Q: The target is a bacterial DUF4406 domain-containing protein: MENKMCYICSPYRGHVEDNVAYAKELTRVALDNGYAPVTPHLYLTQVLDESNPEQRKIGMAAGIEILKQCQYILIGSRKGLSEGMLDEIEEAYDAGLIELAITKHGLEKVYKGGQDEKVF
The first design is a minibinder: MKKKIKEIFIYFRVDKSGNINIVADEKLSKSEQKFIVKFAKYLIKNKKPEDFEYTFKEMLEILKESQ

Folding the sequences together gives this model.
Amino acid sequence: MENKMCYICSPYRGHVEDNVAYAKELTRVALDNGYAPVTPHLYLTQVLDESNPEQRKIGMAAGIEILKQCQYILIGSRKGLSEGMLDEIEEAYDAGLIELAITKHGLEKVYKGGQDEKVF
Amino acid sequence: MKKKIKEIFIYFRVDKSGNINIVADEKLSKSEQKFIVKFAKYLIKNKKPEDFEYTFKEMLEILKESQ
């Protein structure tokens, strides 16, 4: 059975409302392209307090364990990359996840970076 | 006559929120991207928000000296 799980890597902290909307947008793009998106900060933050350092650590650790079960990663770099996103990207590369990029034709696998000069 | 290899420049912009944008002169391999992620984490931890431009050689030297 093909693993279609796609980790949605996007920022949460900072402008939370805008970041949640962006994460929902990315999640919908993955769905529309036949992937099974996993976007932990859309739901883990409902049961964890991100302002509590210990609870943030729990959330990040859980997110990394979920990421390791995915085959794909979709990196939402529109607002740049946060430190947490860099940790997730590094782990995704170590675990061999395949990066997907948004194109005019939907989602495509990326084997080399640098889309319109942006690396991510 | 000896021809020089083209140097690839990587541009980093750390904004005041601590987020980083990364741009390159050329498309990069996955191994190059993986190295750039490592360097970006270094920049966020050790530098103030500003713009930086590096070659791979420069980034390697900086990481080596920081250890």
Structures and outcomes alike are computed here, not measured; every effect discussed is a likely but unverified prediction from a structural model. Does the change L to A at position 28 of the binder reduce binding to the target?

A: Yes, it is predicted to reduce it, by a large margin, so the starting design remains the current lead. L28 sits in the loop between the binder's second strand and first helix. Its backbone hydrogen-bonds with the target's G113, while its side chain rests against the target's V119. With A28 the model no longer places the binder confidently. The likely reason is size: alanine offers much less nonpolar surface to the valine.

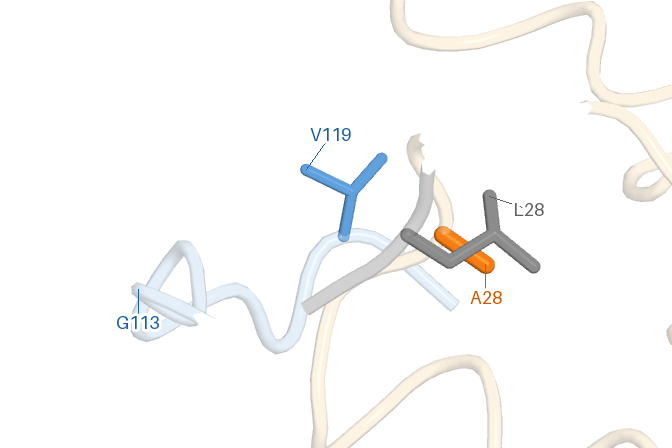
L28A, old side chain in gray and new one in orange, with the target's G113 and V119 in blue. Throughout, dashed lines are the polar contacts of just the one model drawn; the text counts only contacts that most of the models share.

Q: Does predicted binding survive K to E at position 27 intact?

A: No, it weakens greatly, and the current lead stands. K27 is in the same loop, lying against the target's G113 and G114. Glutamate reverses the charge there, and the binder's placement becomes uncertain. The contacts don't explain why this costs so much, since neither glycine has a charged side chain.

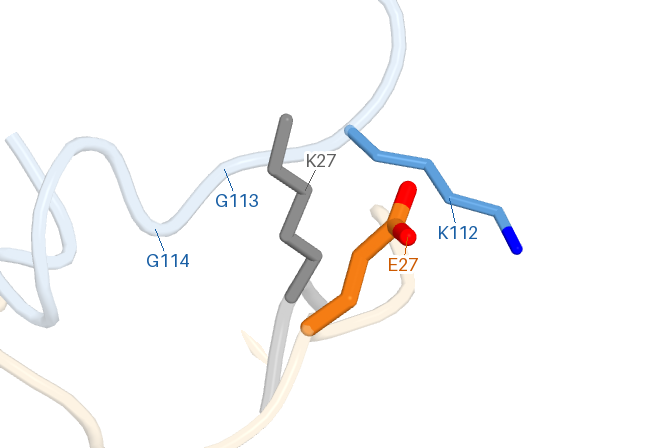
K27E laid onto the earlier design's pose, beside the target's K112, G113 and G114.

Q: Evaluate the effect of K to M at position 27, together with A to T at position 40, on the binder's affinity for the target.

A: Affinity is predicted to fall sharply, so neither change is kept. K27 lies against the target's G113 and G114, while A40, on the helix, packs against the target's L86. No reliable pose emerges for M27 or T40. Threonine brings a polar group and extra bulk to a spot facing leucine, which may hurt, but the pair was tried together and the blame can't be divided.

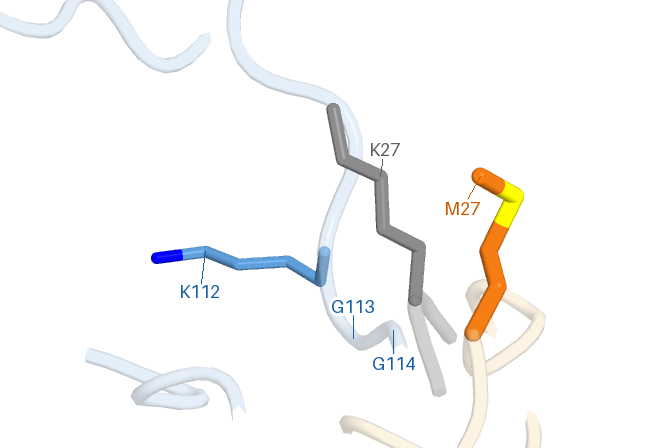
K27M, with the target's K112, G113 and G114.

Q: Is the pair K to S at position 27 and Q to F at position 33 a gain-of-affinity combination?

A: No, predicted affinity drops by a large margin, and the current lead is unchanged. On the helix, Q33 hydrogen-bonds to the target's Y93 and also touches its G113 and V119. F33 gives up that hydrogen bond but packs against the target's I89, Y93, V119 and F120. S27 moves to the target's Q115. Meanwhile the backbone hydrogen bonds of I22 to V119 and of L28 to G113 disappear, as does V23's contact with E117. The new aromatic contacts apparently don't repay those losses, though the design can't say which change causes them.

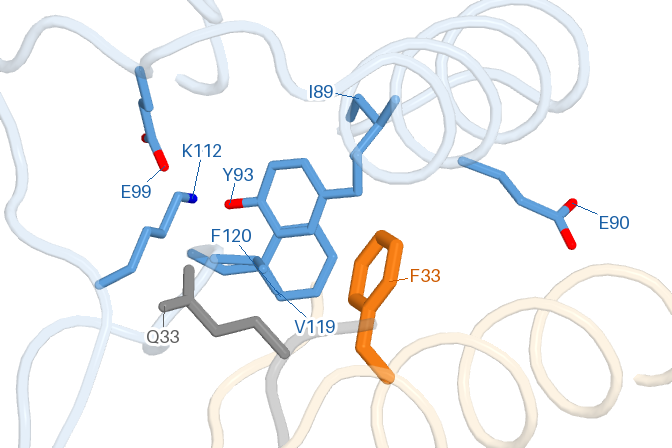
Q33F, with the target's I89, E90, Y93, E99, K112, V119 and F120.

Q: Does K to R at position 45 reduce binding to the target?

A: No, it is predicted to increase it, and this design becomes the current lead. K45, near the end of the helix, makes only marginal contact with the target's E83. R45 packs on E83 and forms salt bridges with both E83 and D87. The positive charge is the same, so the gain probably comes from arginine's larger side chain engaging two acids that lysine leaves largely unused.

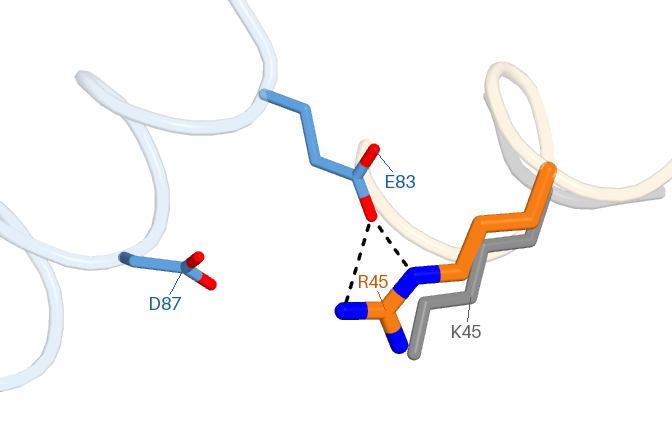
K45R, with the target's E83 and D87.

Q: Does predicted binding survive A to L at position 24 and L to E at position 28?

A: No, it weakens greatly, and R45 alone is carried forward. A24, on the second strand, pairs through its backbone with the target's E117; L28 pairs with G113 and covers V119. Neither replacement has a dependable pose. Glutamate puts a charge where a nonpolar side chain met valine, a plausible cause of trouble, but the larger side chain at 24 may contribute too.

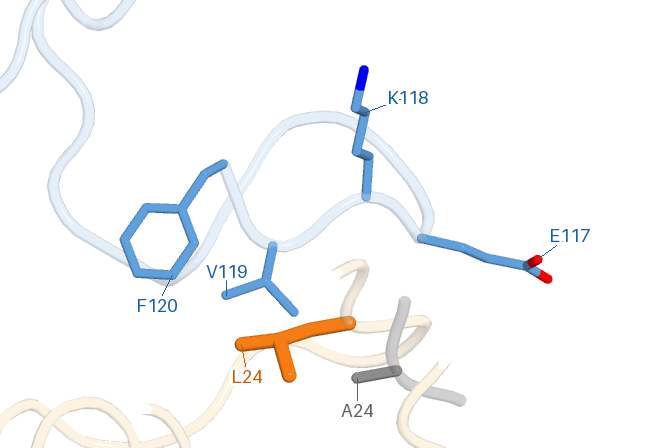
A24L laid onto the earlier design's pose, with the target's E117, K118, V119 and F120.

Q: Evaluate the effect of Q to K at position 33 and I to L at position 44 on affinity for the target.

A: Affinity is predicted to increase, and both changes enter the current lead. K33 trades glutamine's hydrogen bond to the target's Y93 for a salt bridge with E99 and side-chain hydrogen bonds to the backbone of G113 and V119, while packing on Y93, V119 and F120. L44 keeps the contact I44 had with the target's E83. Elsewhere, K30 now packs on Y93 and hydrogen-bonds to the backbone of L97. The new charge pairing at 33 is the likelier source of the gain, but the two changes aren't separated.

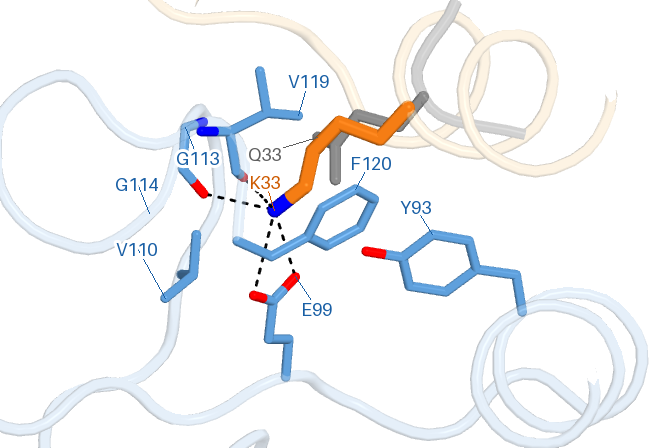
Q33K, with the target's Y93, E99, V110, G113, G114, V119 and F120.

Q: Is the pair D to T at position 15 and K to E at position 33 a gain-of-affinity combination?

A: No, it is predicted to reduce affinity severely, and K33 stays in the current lead. D15, on the first strand, only grazes the target's K79. K33 is far more engaged, through its salt bridge with E99 and its contacts around G113 and V119. The model can't settle either new residue. Glutamate at 33 would set a negative charge against the target's E99, so repulsion is a reasonable suspicion, with the part played by T15 unknown.

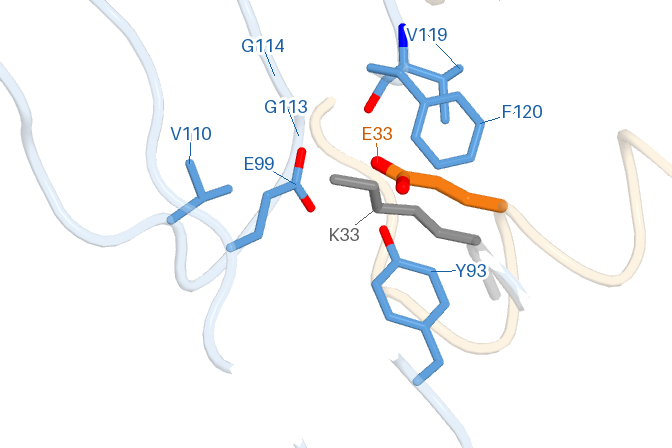
K33E laid onto the earlier design's pose, with the target's Y93, E99, V110, G113, G114, V119 and F120.

Q: Do I to F at position 20 and K to D at position 33 reduce binding to the target?

A: Yes, they are predicted to reduce it by a wide margin, and the current lead holds its place. I20, on the second strand, pairs through its backbone with the target's L81 and packs on it. K33 is the residue bridging to E99. Both replacements lack a confident pose. Aspartate, like glutamate, is the wrong charge for E99, but the bulkier F20 could also disturb the strand, and this design can't tell them apart.

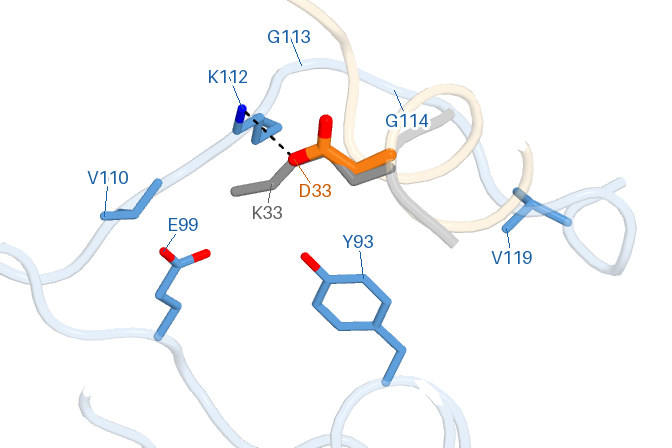
K33D, with the target's Y93, E99, V110, K112, G113, G114 and V119.

Q: Does predicted binding survive I to V at position 22 and K to H at position 27 intact?

A: Yes, it is about the same; with no improvement, the current lead keeps I22 and K27. V22 preserves everything I22 does on the second strand: the backbone hydrogen bond with the target's V119 and the packing on V119 and F120. H27 shifts from G113 to the target's Q115, and I36 gains a contact with F120. Valine is slightly smaller but equally nonpolar, which probably explains why the strand's contacts persist.

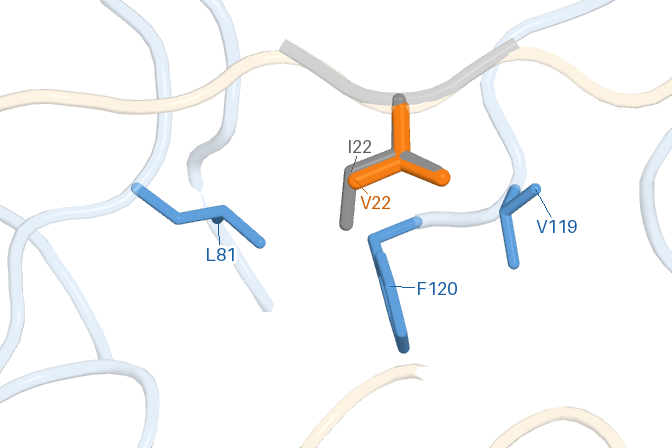
I22V, with the target's L81, V119 and F120.

Q: Evaluate the effect of I to T at position 22 and A to D at position 40 on affinity for the target.

A: Affinity is predicted to decrease greatly, so neither change is adopted. T22 has no lasting contact with the target, where I22 had paired with V119 and packed on F120. D40 still touches the target's L86. The whole pose shifts: V23 and A24 let go of E117, and K27 leaves G113 for Y111, while V37 picks up Y93. Both changes add polarity beside nonpolar target residues, a likely but shared cause.

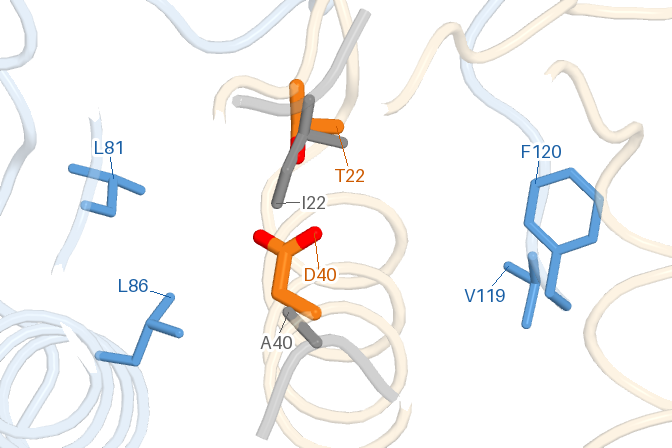
I22T and A40D, with the target's L81, L86, V119 and F120.

Q: Is K to Y at position 41 a gain-of-affinity substitution?

A: No, it is predicted to reduce affinity sharply, and the current lead keeps K41. This helix lysine packs on the target's L86 and forms salt bridges with D87 and E90. The model finds no trustworthy pose with Y41. As the only change, it makes a fairly clean case: tyrosine has no positive charge to offer those two acids, which probably matters more than its aromatic surface.

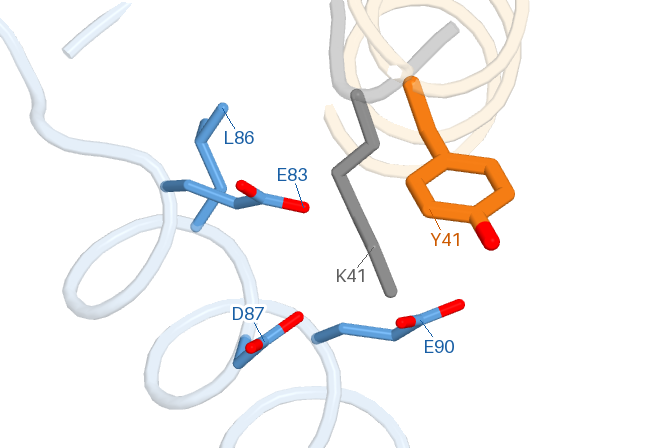
K41Y laid onto the earlier design's pose, with the target's E83, L86, D87 and E90.

Q: Does K to E at position 30 reduce binding to the target?

A: No, predicted binding holds at about the same level, and the current lead is retained. K30, near the start of the helix, packs on the target's Y93 and hydrogen-bonds through its side chain to the backbone of L97. E30 keeps the tyrosine contact and loses the hydrogen bond. That bond therefore seems to be worth little, and a reversed charge is tolerated here.

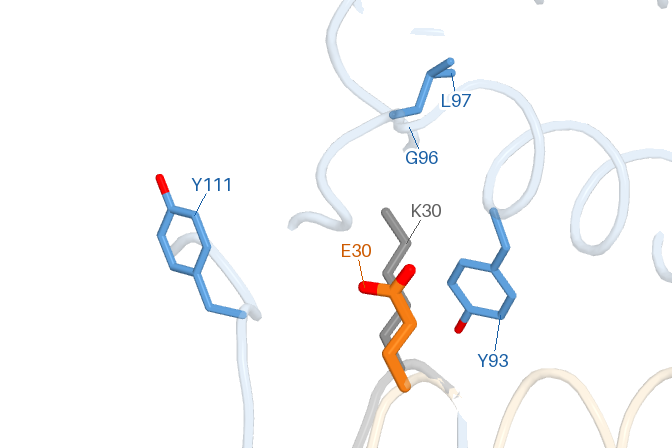
K30E, with the target's Y93, G96, L97 and Y111.

Q: Does predicted binding survive I to Y at position 22 and S to W at position 29?

A: No, it weakens, though less drastically than in the worst designs, and the current lead stays. Y22 loses I22's hold on the target's V119 and F120, keeping only a marginal touch on L81. W29, in the loop, moves from the edge of K112 to pack on E117. V23 and A24 lose their contacts with E117, and K27 loses G113. Tyrosine may be too large for the space isoleucine fills, but W29 could also be displacing the strand.

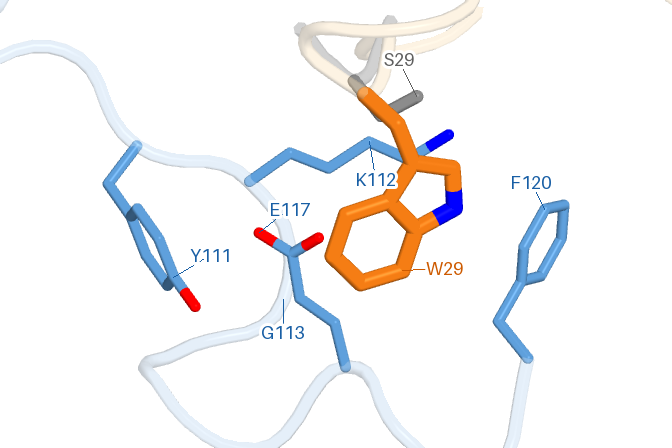
S29W, with the target's Y111, K112, G113, E117 and F120.

Q: Evaluate the effect of I to D at position 22 and K to V at position 41 on affinity for the target.

A: Affinity is predicted to decrease greatly, and the current lead is untouched. I22 packs on the target's V119 and F120; K41 bridges to D87 and E90. Neither D22 nor V41 is placed with confidence. One change puts a charge among nonpolar residues and the other removes a charge facing acids. Either could be damaging, and their shares can't be separated.

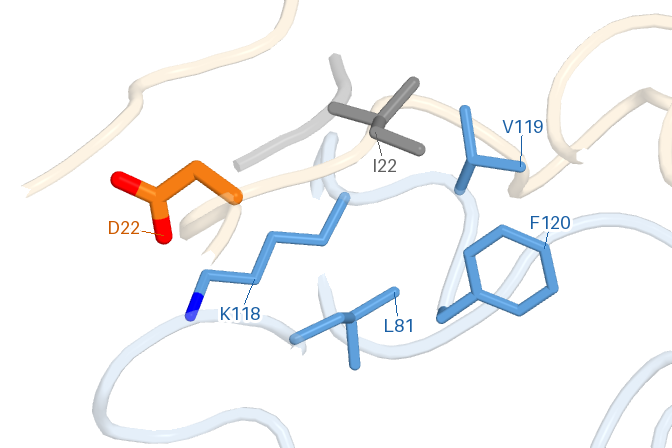
I22D laid onto the earlier design's pose, with the target's L81, K118, V119 and F120.

Q: Is the pair N to F at position 19 and V to T at position 23 a gain-of-affinity combination?

A: Yes, affinity is predicted to improve, and both changes join the current lead. On the second strand, N19 hydrogen-bonds to the backbone of the target's K79 and touches G80, L81 and S82. F19 gives up that bond, keeps the three contacts and adds P11. T23 retains V23's contact with E117 and adds K118. Phenylalanine's larger nonpolar surface probably helps beside P11 and L81, but T23 may share the credit.

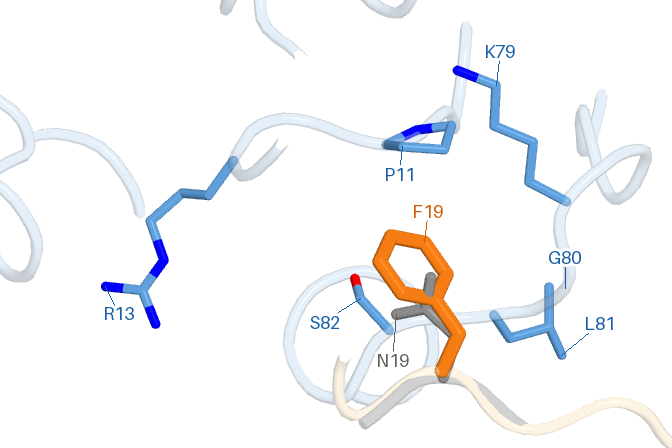
N19F, with the target's P11, R13, K79, G80, L81 and S82.

Q: Do N to D at position 21 and A to Q at position 40 reduce binding to the target?

A: Yes, they are predicted to reduce it greatly, and the current lead remains. N21, on the second strand, only skims the target's K79, G80 and K118; D21 keeps just a trace of K118. Q40 still packs on L86. Yet F19 loses G80 and L81, and V37 loses I89. An acid near lysines might have been expected to help, so the contacts don't explain the size of the fall. The extra bulk at 40 is one possible factor.

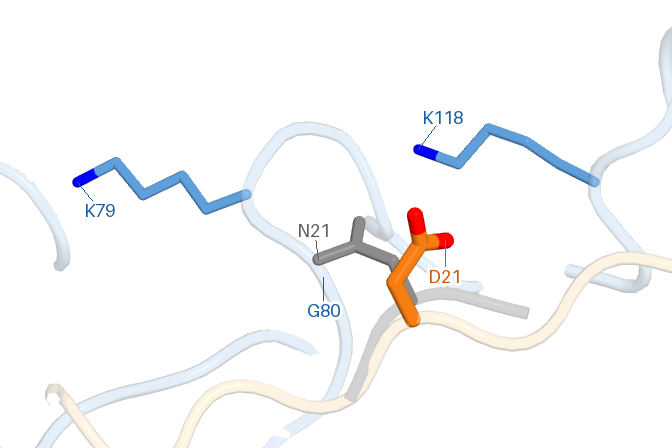
N21D, with the target's K79, G80 and K118.

Q: Does predicted binding survive F to K at position 19 and L to F at position 44?

A: No, it weakens greatly, and the current lead is kept. F19 had packed on the target's P11, G80, L81 and S82, while L44 had touched E83. K19 and F44 both lack steady contact with the target, and R45 no longer packs on E83. Replacing a nonpolar ring with a charged chain probably forfeits the surface beside P11 and L81, although F44 may add to the damage.

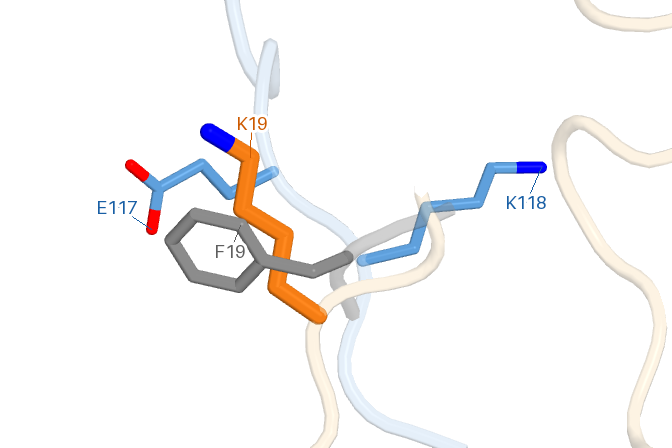
F19K, with the old binder laid onto the new pose, near the target's E117 and K118.

Q: Which design is best overall, and what is its sequence?

A: The best is the lead that includes F19 and T23, along with K33, L44 and R45. It is predicted to bind far better than the starting design, with a confidently modelled interface: MKKKIKEIFIYFRVDKSGFINITADEKLSKSEKKFIVKFAKYLLRNKKPEDFEYTFKEMLEILKESQ

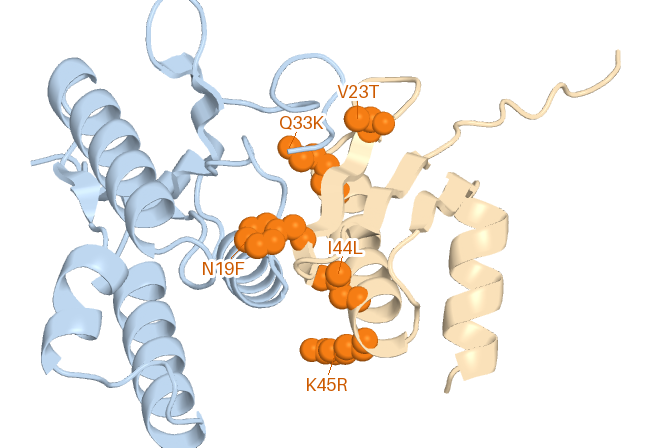
The whole complex, target in pale blue and binder in pale orange, with the side chains that differ from the start as orange spheres.

Q: What does this target want from a binder?

A: The predictions favor a helix that presents positive charge to the target's acidic side chains. K41 faces D87 and E90, and losing it alone is costly. R45 reaches E83 and D87, and improves on lysine by itself. K33 meets E99; acids there fail in both designs that try them, though always with a second change. K34 bridges to D94 but is never varied. Not every lysine matters equally: position 30 tolerates glutamate.

Between these charges, small or nonpolar side chains are favored. A40 sits against L86, and threonine, aspartate and glutamine all accompany large losses, each alongside another change. V37 covers L86, I89, E90 and F120, but is untested.

On the second strand, backbone pairing with L81, V119 and E117 goes with compact nonpolar side chains. Position 22 accepts isoleucine or valine, while threonine, tyrosine and aspartate appear only in weaker designs, never alone. Position 19 favors phenylalanine beside P11 and L81 over asparagine or lysine, again with companions in each comparison.

In the loop, L28 should stay large and nonpolar against V119, since alanine alone is predicted to be very damaging. At position 27, avoid glutamate; histidine appears tolerable when paired with V22, though the contacts leave the reason open.